Designing a minibinder against a bacterial secretion system C-terminal sorting domain-containing protein

This site asks a binder to do several kinds of chemistry at once: satisfy the backbone hydrogen bonds of exposed strands, cover nonpolar side chains, and accommodate the charges scattered among them. The target is a bacterial secretion system C-terminal sorting domain-containing protein, and the binder is a 94-residue minibinder. All structures and binding outcomes here are computed, and none has been measured in the lab.

Target sequence: MYQNYPNPFNPSTTLRYSIPKESVVKLKIYNLLGKEVASLVNNSQPAGVYKYSFDGSNLSSGIYFIYLQAGDFVQTRKMTLLK

Starting design: SQEIYLNAAKGVKGVSAEHLMGLIAQLSSESEKEAEKKVEKATLADAEAFIRIIFDDEKEKEKFLKELKEAGDDKEKMLAVLQKAKDAFQKELQ

Backbone model:
Amino acid sequence: MYQNYPNPFNPSTTLRYSIPKESVVKLKIYNLLGKEVASLVNNSQPAGVYKYSFDGSNLSSGIYFIYLQAGDFVQTRKMTLLK
Amino acid sequence: SQEIYLNAAKGVKGVSAEHLMGLIAQLSSESEKEAEKKVEKATLADAEAFIRIIFDDEKEKEKFLKELKEAGDDKEKMLAVLQKAKDAFQKELQ
Repeated sequence: MYQNYPNPFNPSTTLRYSIPKESVVKLKIYNLLGKEVASLVNNSQPAGVYKYSFDGSNLSSGIYFIYLQAGDFVQTRKMTLLK
Repeated sequence: SQEIYLNAAKGVKGVSAEHLMGLIAQLSSESEKEAEKKVEKATLADAEAFIRIIFDDEKEKEKFLKELKEAGDDKEKMLAVLQKAKDAFQKELQ
């Protein structure tokens, strides 16, 4: 059977996120070992919608976790790099 | 034009990045001593975030979230739910 590849990308993807009110935002990428492989945002941002291009060219194929923190709230997503 | 959308307003409150990433590290078949210490400190918020990140299927996600709520403050029961979730996820990778 085919494997499930949620949010596949190669080698780049766009991370689009919304912030409902001004807050300290951390946008980071982690690998399956729980190690940070990128830190895209680490500052205060006003309410709005933001886009960041993520380039996985120097990473191995596999599962990566997107970690978005705005103030005290954390949302995470899973993506798969398919080189 | 591959976009992945996140909405901070739908996030889980009170998650520790360190604890959550400890839970994530346990998904690998490799034994990691540092991850064990972080897993022992995981809270219900960390556990909820973990279940939400590893499953895409809403029925499976809701099943484990219900079991997590039933565990409540019982750490042993919470860890058992997380172990079941980990096993289910690893089976999906095959």

Each variant is made from the running best, initially the starting design. Replaced residues always belong to the binder.

1. Lys13 to Phe, Ile24 to Thr and Leu93 to Tyr. Lys13 rests against target Asp72 and Phe73, Ile24 in helix 1 covers target Leu32 and Phe65, and the Leu93 backbone hydrogen-bonds to target Gln3. The predicted effect on binding, judged against the running best, is a large reduction. No reliable pose emerges. Threonine may cover the nonpolar patch poorly, but its effect cannot be separated from the others.

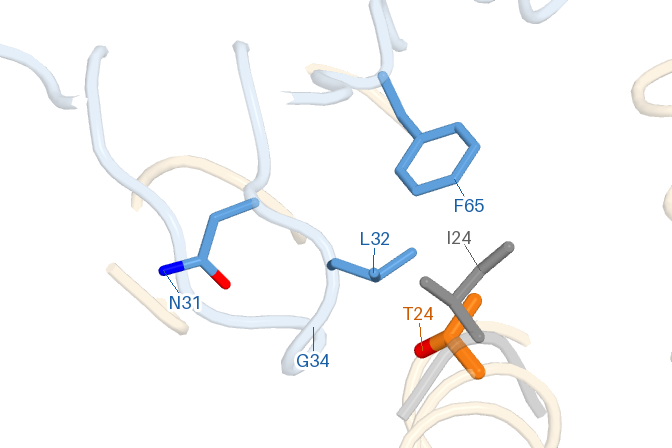
Ile24 to Thr, overlaid on the earlier pose, with the old side chain gray, the new one orange, and target Leu32, Gly34 and Phe65 blue. Dashes in these pictures mark polar contacts in a single prediction; only those that persist from model to model count as bonds in the text.

2. Ile24 to Lys, Glu34 to Leu and Phe55 to Lys. Ile24 sits on that same patch, Glu34 in helix 2 has no lasting target contact, and Phe55 grazes target Lys78. The combination likely disfavors complex formation, and strongly. The binder cannot be placed with confidence. A charge on a nonpolar surface is a plausible cost, and losing Phe55 might disturb the binder's own fold.

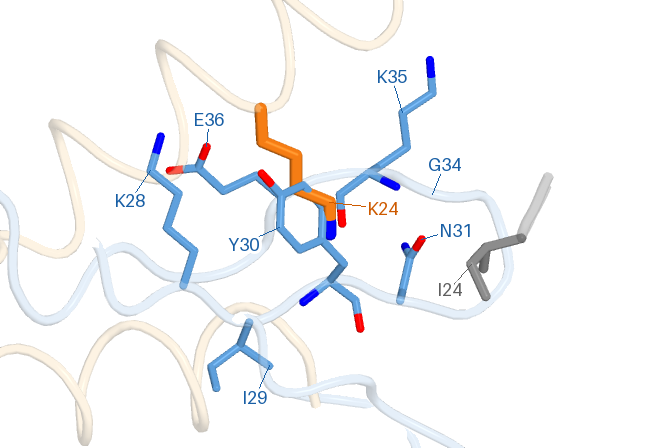
Ile24 to Lys, overlaid on the earlier pose, with target Tyr30, Asn31 and Gly34.

3. Leu6 to His and Lys13 to Val. Leu6, just past strand 1, nestles among target Ile66, Leu68 and Gln75 to Arg77, while its backbone pairs with target Arg16 and Ser18. Lys13 touches target Asp72 and Phe73. The prediction: a much worse binder. The pose shifts, His6 holds no steady contact, Val13 keeps only Phe73, and binder Gln2 loses its strand pairing. Polar histidine probably cannot replace leucine as an anchor.

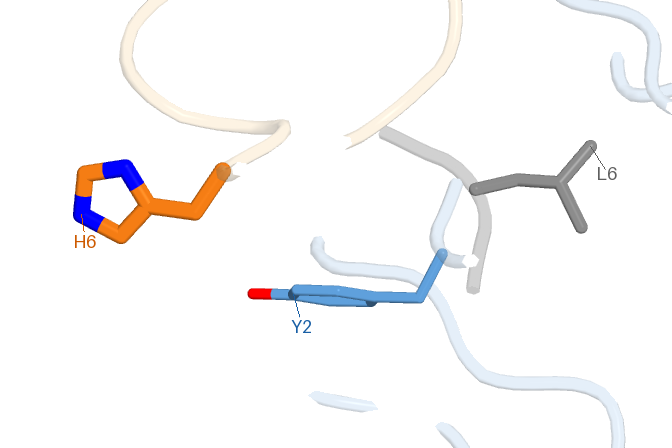
Leu6 to His, with the old binder overlaid on the new pose and target Tyr2 drawn.

4. Gln2 to Asp, Glu3 to Leu and Ile24 to Met. In strand 1, the Gln2 backbone bonds to target Thr13 and Thr14, while Glu3 touches Thr14 and forms a salt bridge with target Lys51. Ile24 spans target Leu32 and Phe65. Upon these replacements, the modelled complex forms far less readily. Asp2 keeps the backbone bonds, and Leu3 touches target Thr14 and Arg16 but has no salt bridge. Met24 keeps only Phe65, and binder Ala25 leaves target Leu33. The lost charge pair and looser helix packing may both matter.

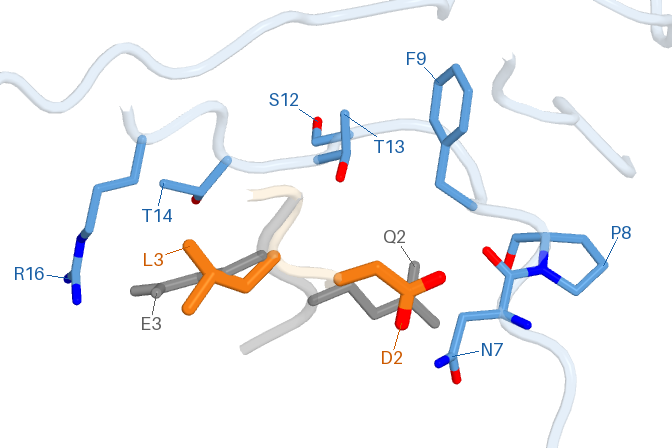
Gln2 to Asp and Glu3 to Leu, with target Thr13, Thr14 and Arg16.

5. Ile4 to Phe, Lys13 to Pro and Ile53 to Met. Ile4 points from the paired strand into a pocket of target Asn7, Leu15, Ile66, Arg77 and Met79. Lys13 meets target Asp72 and Phe73, and Ile53 in helix 3 meets target Phe65, Thr76 and Arg77. Introduced into the running best, these produce a large predicted loss in binding. There is no trustworthy pose, though phenylalanine could overfill the pocket and proline could distort the loop.

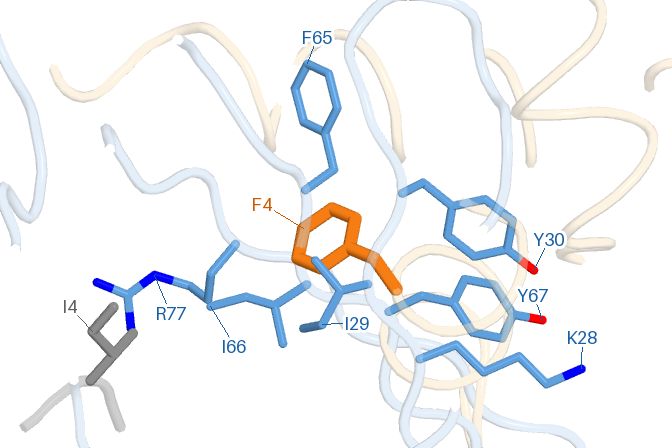
Ile4 to Phe, overlaid on the earlier pose, with target Phe65, Ile66 and Arg77.

6. Leu6 to Trp and Ile24 to Asn. Leu6 lies against target Ile66 and Leu68, and Ile24 against target Leu32 and Phe65. Relative to the running best, this variant is predicted to bind far worse. Its placement is uncertain. Excess bulk at one nonpolar contact and a polar amide at the other are both reasonable suspects.

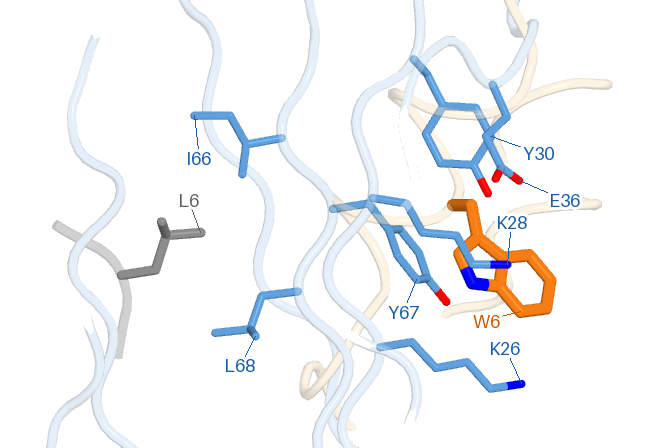
Leu6 to Trp, overlaid on the earlier pose, with target Ile66, Tyr67 and Leu68.

7. Val15 to Ala and Ser28 to Asp. Loop residue Val15 leans on target Val74, and Ser28 in helix 1 brushes target Leu33. The pair is expected to disfavor complex formation. Ala15 still reaches Val74 and Asp28 now contacts Leu33, but binder Ala25 and Leu27 lose target Leu33 and Leu32, respectively. A carboxylate beside these leucines may loosen the helix, and alanine offers less surface.

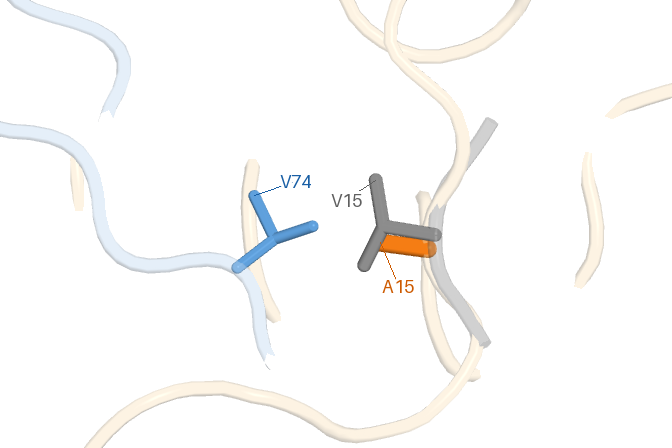
Val15 to Ala, with target Val74.

8. Tyr5 to Phe, Asn7 to His and Glu32 to Asp. Tyr5 lies along target Arg16, and both it and binder Asn7 hydrogen-bond to target Ser18. Glu32 has no steady contact. The computed effect on binding is a large reduction, with no dependable pose. Changing both partners of Ser18 together may be responsible.

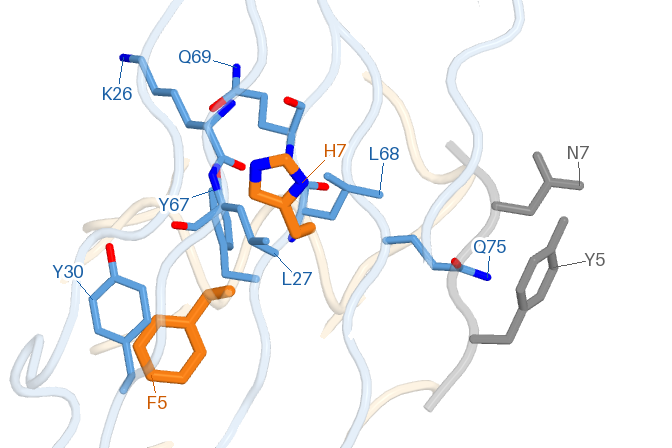
Tyr5 to Phe and Asn7 to His, overlaid on the earlier pose, with target Tyr67, Leu68 and Gln75.

9. Val15 to Gln, Ala17 to Leu and Ile24 to Met. Val15 touches target Val74, Ala17 in helix 1 touches target Tyr67, and Ile24 covers target Leu32 and Phe65. These likely disfavor complex formation by a wide margin. Gln15 keeps Val74 and Leu17 adds target Tyr30, but Met24 again misses Leu32. Binder Leu20 also leaves Tyr67, and binder Glu3 loses its salt bridge. The longer side chains seem to reseat the helix at the expense of existing contacts.

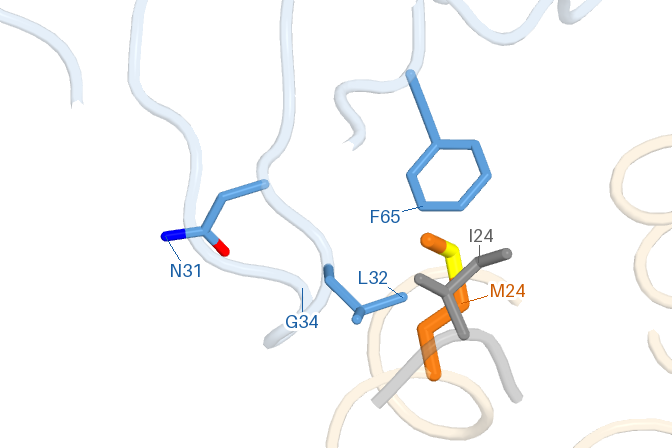
Ile24 to Met, with target Leu32, Gly34 and Phe65.

10. Tyr5 to Asp and Ile53 to Met. Tyr5 contacts target Arg16 and Ser18, and its backbone bonds to target Arg77. Ile53 touches target Phe65, Thr76 and Arg77. The prediction: a better binder, so both replacements are carried forward. Asp5 keeps the backbone bond and forms a salt bridge with Arg16, while Met53 retains Phe65 and Thr76. Binder Leu6 and Asn7 give up some backbone bonds and settle against target Tyr17. The charge pair and the adjusted loop may both help, though neither replacement is tested alone.

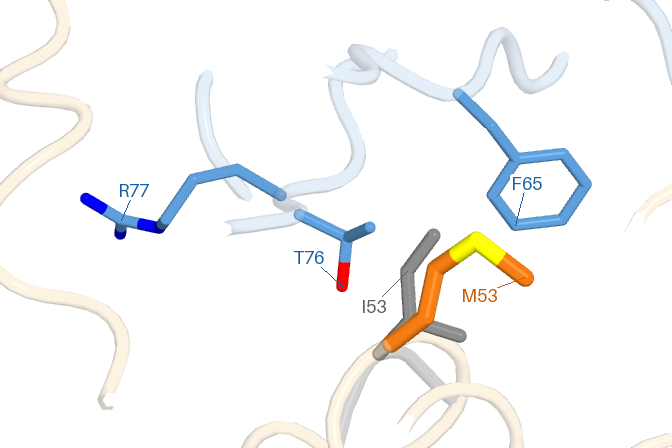
Ile53 to Met, with target Phe65, Thr76 and Arg77.

11. Leu6 to Val, Lys13 to Ala and Ala17 to Phe. Leu6 now sits among target Tyr17, Ile66, Leu68 and Arg77. Lys13 touches target Asp72 and Phe73, and Ala17 touches target Tyr67. Introduced into the running best, these produce a large loss in predicted binding, and the pose is unresolved. Valine may be too short for the pocket, and phenylalanine may crowd the helix.

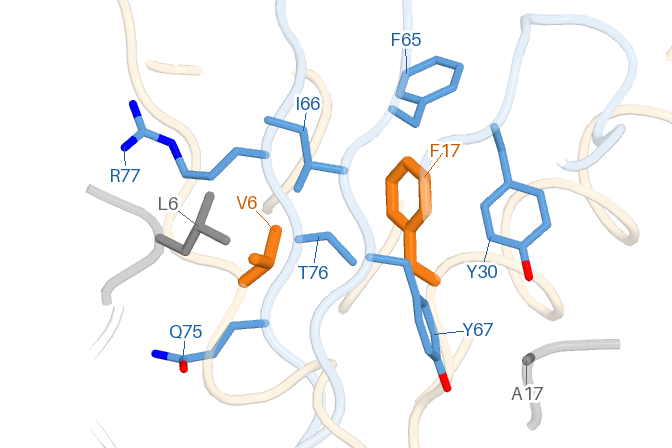
Leu6 to Val and Ala17 to Phe, overlaid on the earlier pose, with target Tyr30, Ile66 and Tyr67.

12. Asp5 to Val, Ala17 to Asn and Glu30 to Ser. Asp5 pairs with target Arg16, Ala17 meets target Tyr67, and loop residue Glu30 has no steady partner. Relative to the running best, this variant is expected to bind about the same, and it is not kept. Val5 loses the salt bridge but retains the backbone bond to target Arg77, while Asn17 adds a hydrogen bond to target Tyr30. The two effects may cancel, or both may be small.

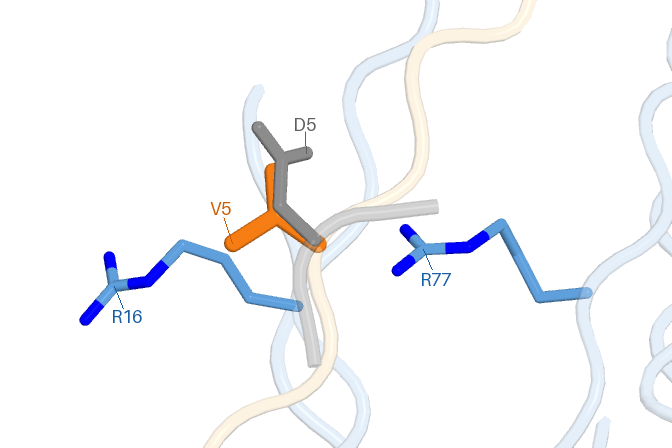
Asp5 to Val, with target Arg16 and Arg77.

13. Ile4 to Val, Ala17 to Glu and Ser29 to Gly. Ile4 contacts target Asn7, Leu15, Ile66 and Met79, Ala17 contacts only target Tyr67, and loop residue Ser29 has no lasting contact. The predicted effect on binding is an improvement, and all three join the running best. Val4 keeps the strand pairing and exchanges Met79 for target Arg77. Glu17 forms salt bridges with target Lys26 and Lys28, hydrogen-bonds to target Tyr30 and still touches Tyr67. Matching those lysines is the most evident explanation, though the other replacements may contribute.

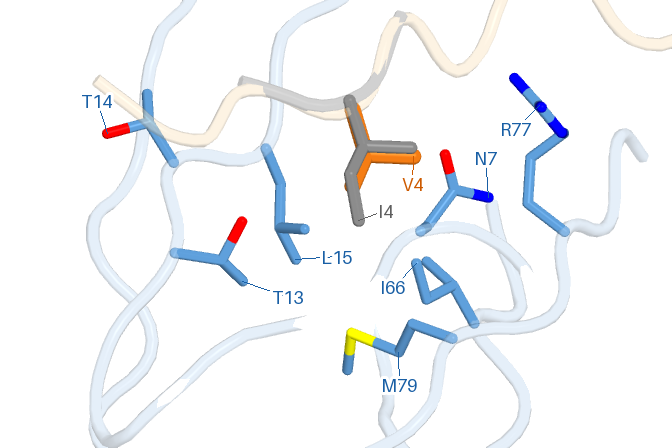
Ile4 to Val, with target Asn7, Leu15, Ile66, Arg77 and Met79.

14. Glu3 to Pro, Val12 to Ile and Met53 to Tyr. Glu3 now forms salt bridges with target Arg16 and Lys51, the Val12 backbone pairs with target Val74, and Met53 covers target Phe65 and Thr76. The set is predicted to strongly disfavor complex formation. Pro3 only skims Arg16, while Ile12 preserves the backbone bond. Tyr53 leaves Phe65 to lie along target Val74 to Thr76, and binder Ile54 loses Phe65 too. The missing salt bridges and reduced aromatic coverage are likely costs.

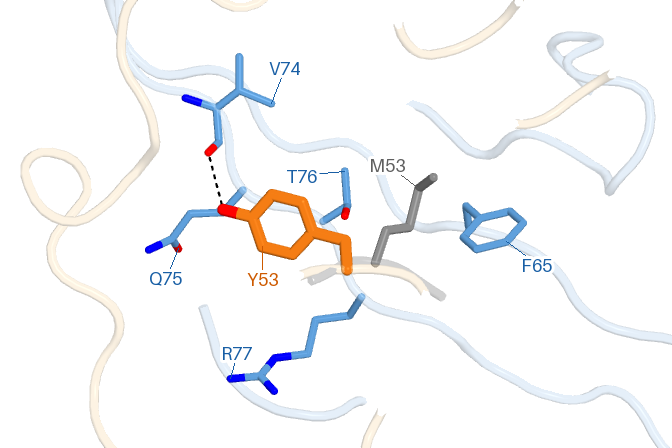
Met53 to Tyr, with target Phe65, Val74, Gln75 and Thr76.

15. Lys13 to Glu, Glu17 to Met and Asp56 to Gly. Lys13 adjoins target Asp72 and Phe73, and Glu17 engages target Lys26, Lys28, Tyr30 and Tyr67. Loop residue Asp56 touches target Pro6 and pairs with target Lys78. The prediction: a far worse binder, without a reliable pose. Removing the acidic partners of those lysines while placing an acid beside Asp72 plausibly spoils the charge match.

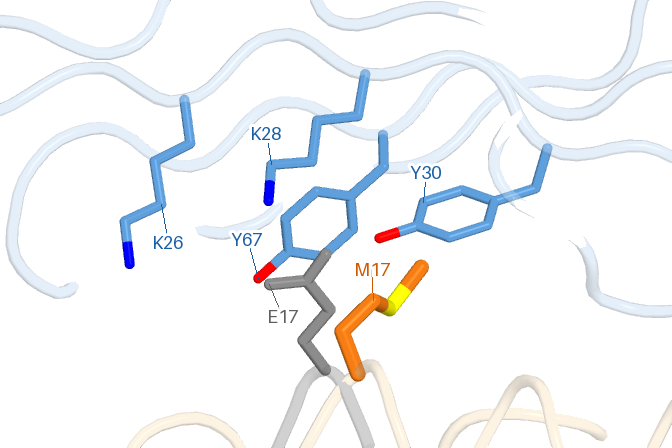
Glu17 to Met, with target Lys26, Lys28, Tyr30 and Tyr67.

16. Val12 to Tyr and Arg52 to Gln. Loop residue Val12 pairs through its backbone with target Val74, and Arg52 in helix 3 just reaches target Thr76. Upon these replacements, the modelled complex forms less readily. Tyr12 keeps the backbone bond, and Gln52 gains hydrogen bonds to Thr76 and contact with target Gln75. The contacts do not explain the decline.

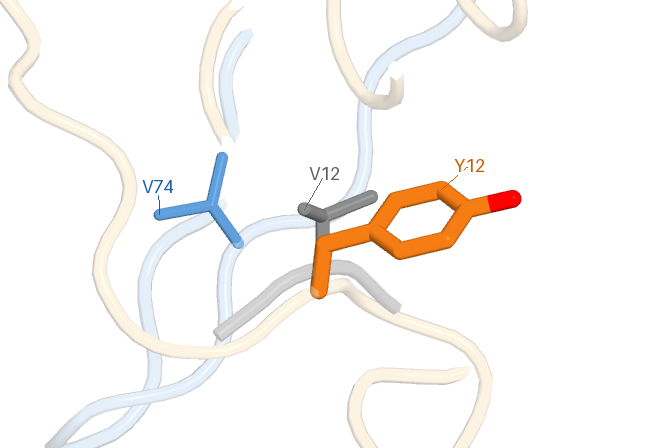
Val12 to Tyr, with target Val74.

The overall best is variant 13, which is predicted to bind far better than the start. It carries Ile4 to Val, Tyr5 to Asp, Ala17 to Glu, Ser29 to Gly and Ile53 to Met.

Final design: SQEVDLNAAKGVKGVSEEHLMGLIAQLSGESEKEAEKKVEKATLADAEAFIRMIFDDEKEKEKFLKELKEAGDDKEKMLAVLQKAKDAFQKELQ

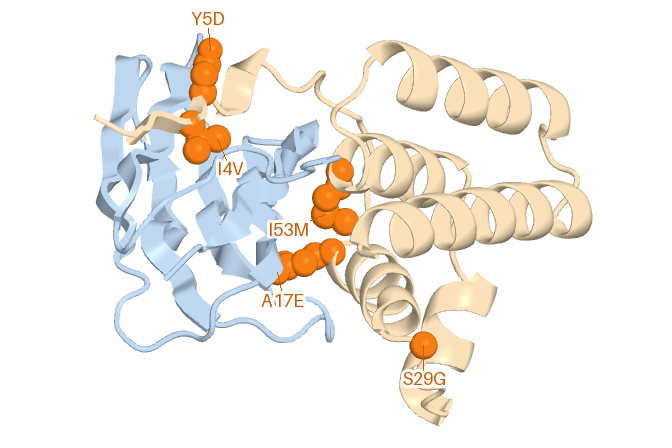
The final complex, with the target pale blue, the binder pale orange, and side chains that differ from the start as orange spheres.

The predictions favor a binder that pairs its backbone with the target in two places: positions 2, 4 and 6 with target Thr14 and Arg16, and positions 12 and 14 with target Val74 and Asp72. They also favor moderately sized nonpolar anchors: Val or Ile at 4 and Leu at 6 around target Ile66, Ile at 24 across target Leu32 and Phe65, and Met or Ile at 53 on Phe65.

Around these anchors, the favored design meets basic target residues with acids: Glu3 with Arg16 and Lys51, Asp5 with Arg16, Glu17 with Lys26 and Lys28, and Asp56 with Lys78. The acid at 5 appears negotiable.

The predictions argue against replacing binder Glu3, Leu6, Lys13 or Ile24, against aromatics at 4 or 53, and against large nonpolar residues at 17. Every such variant fares far worse, although each also carries other replacements, so the blame on any single position remains an inference.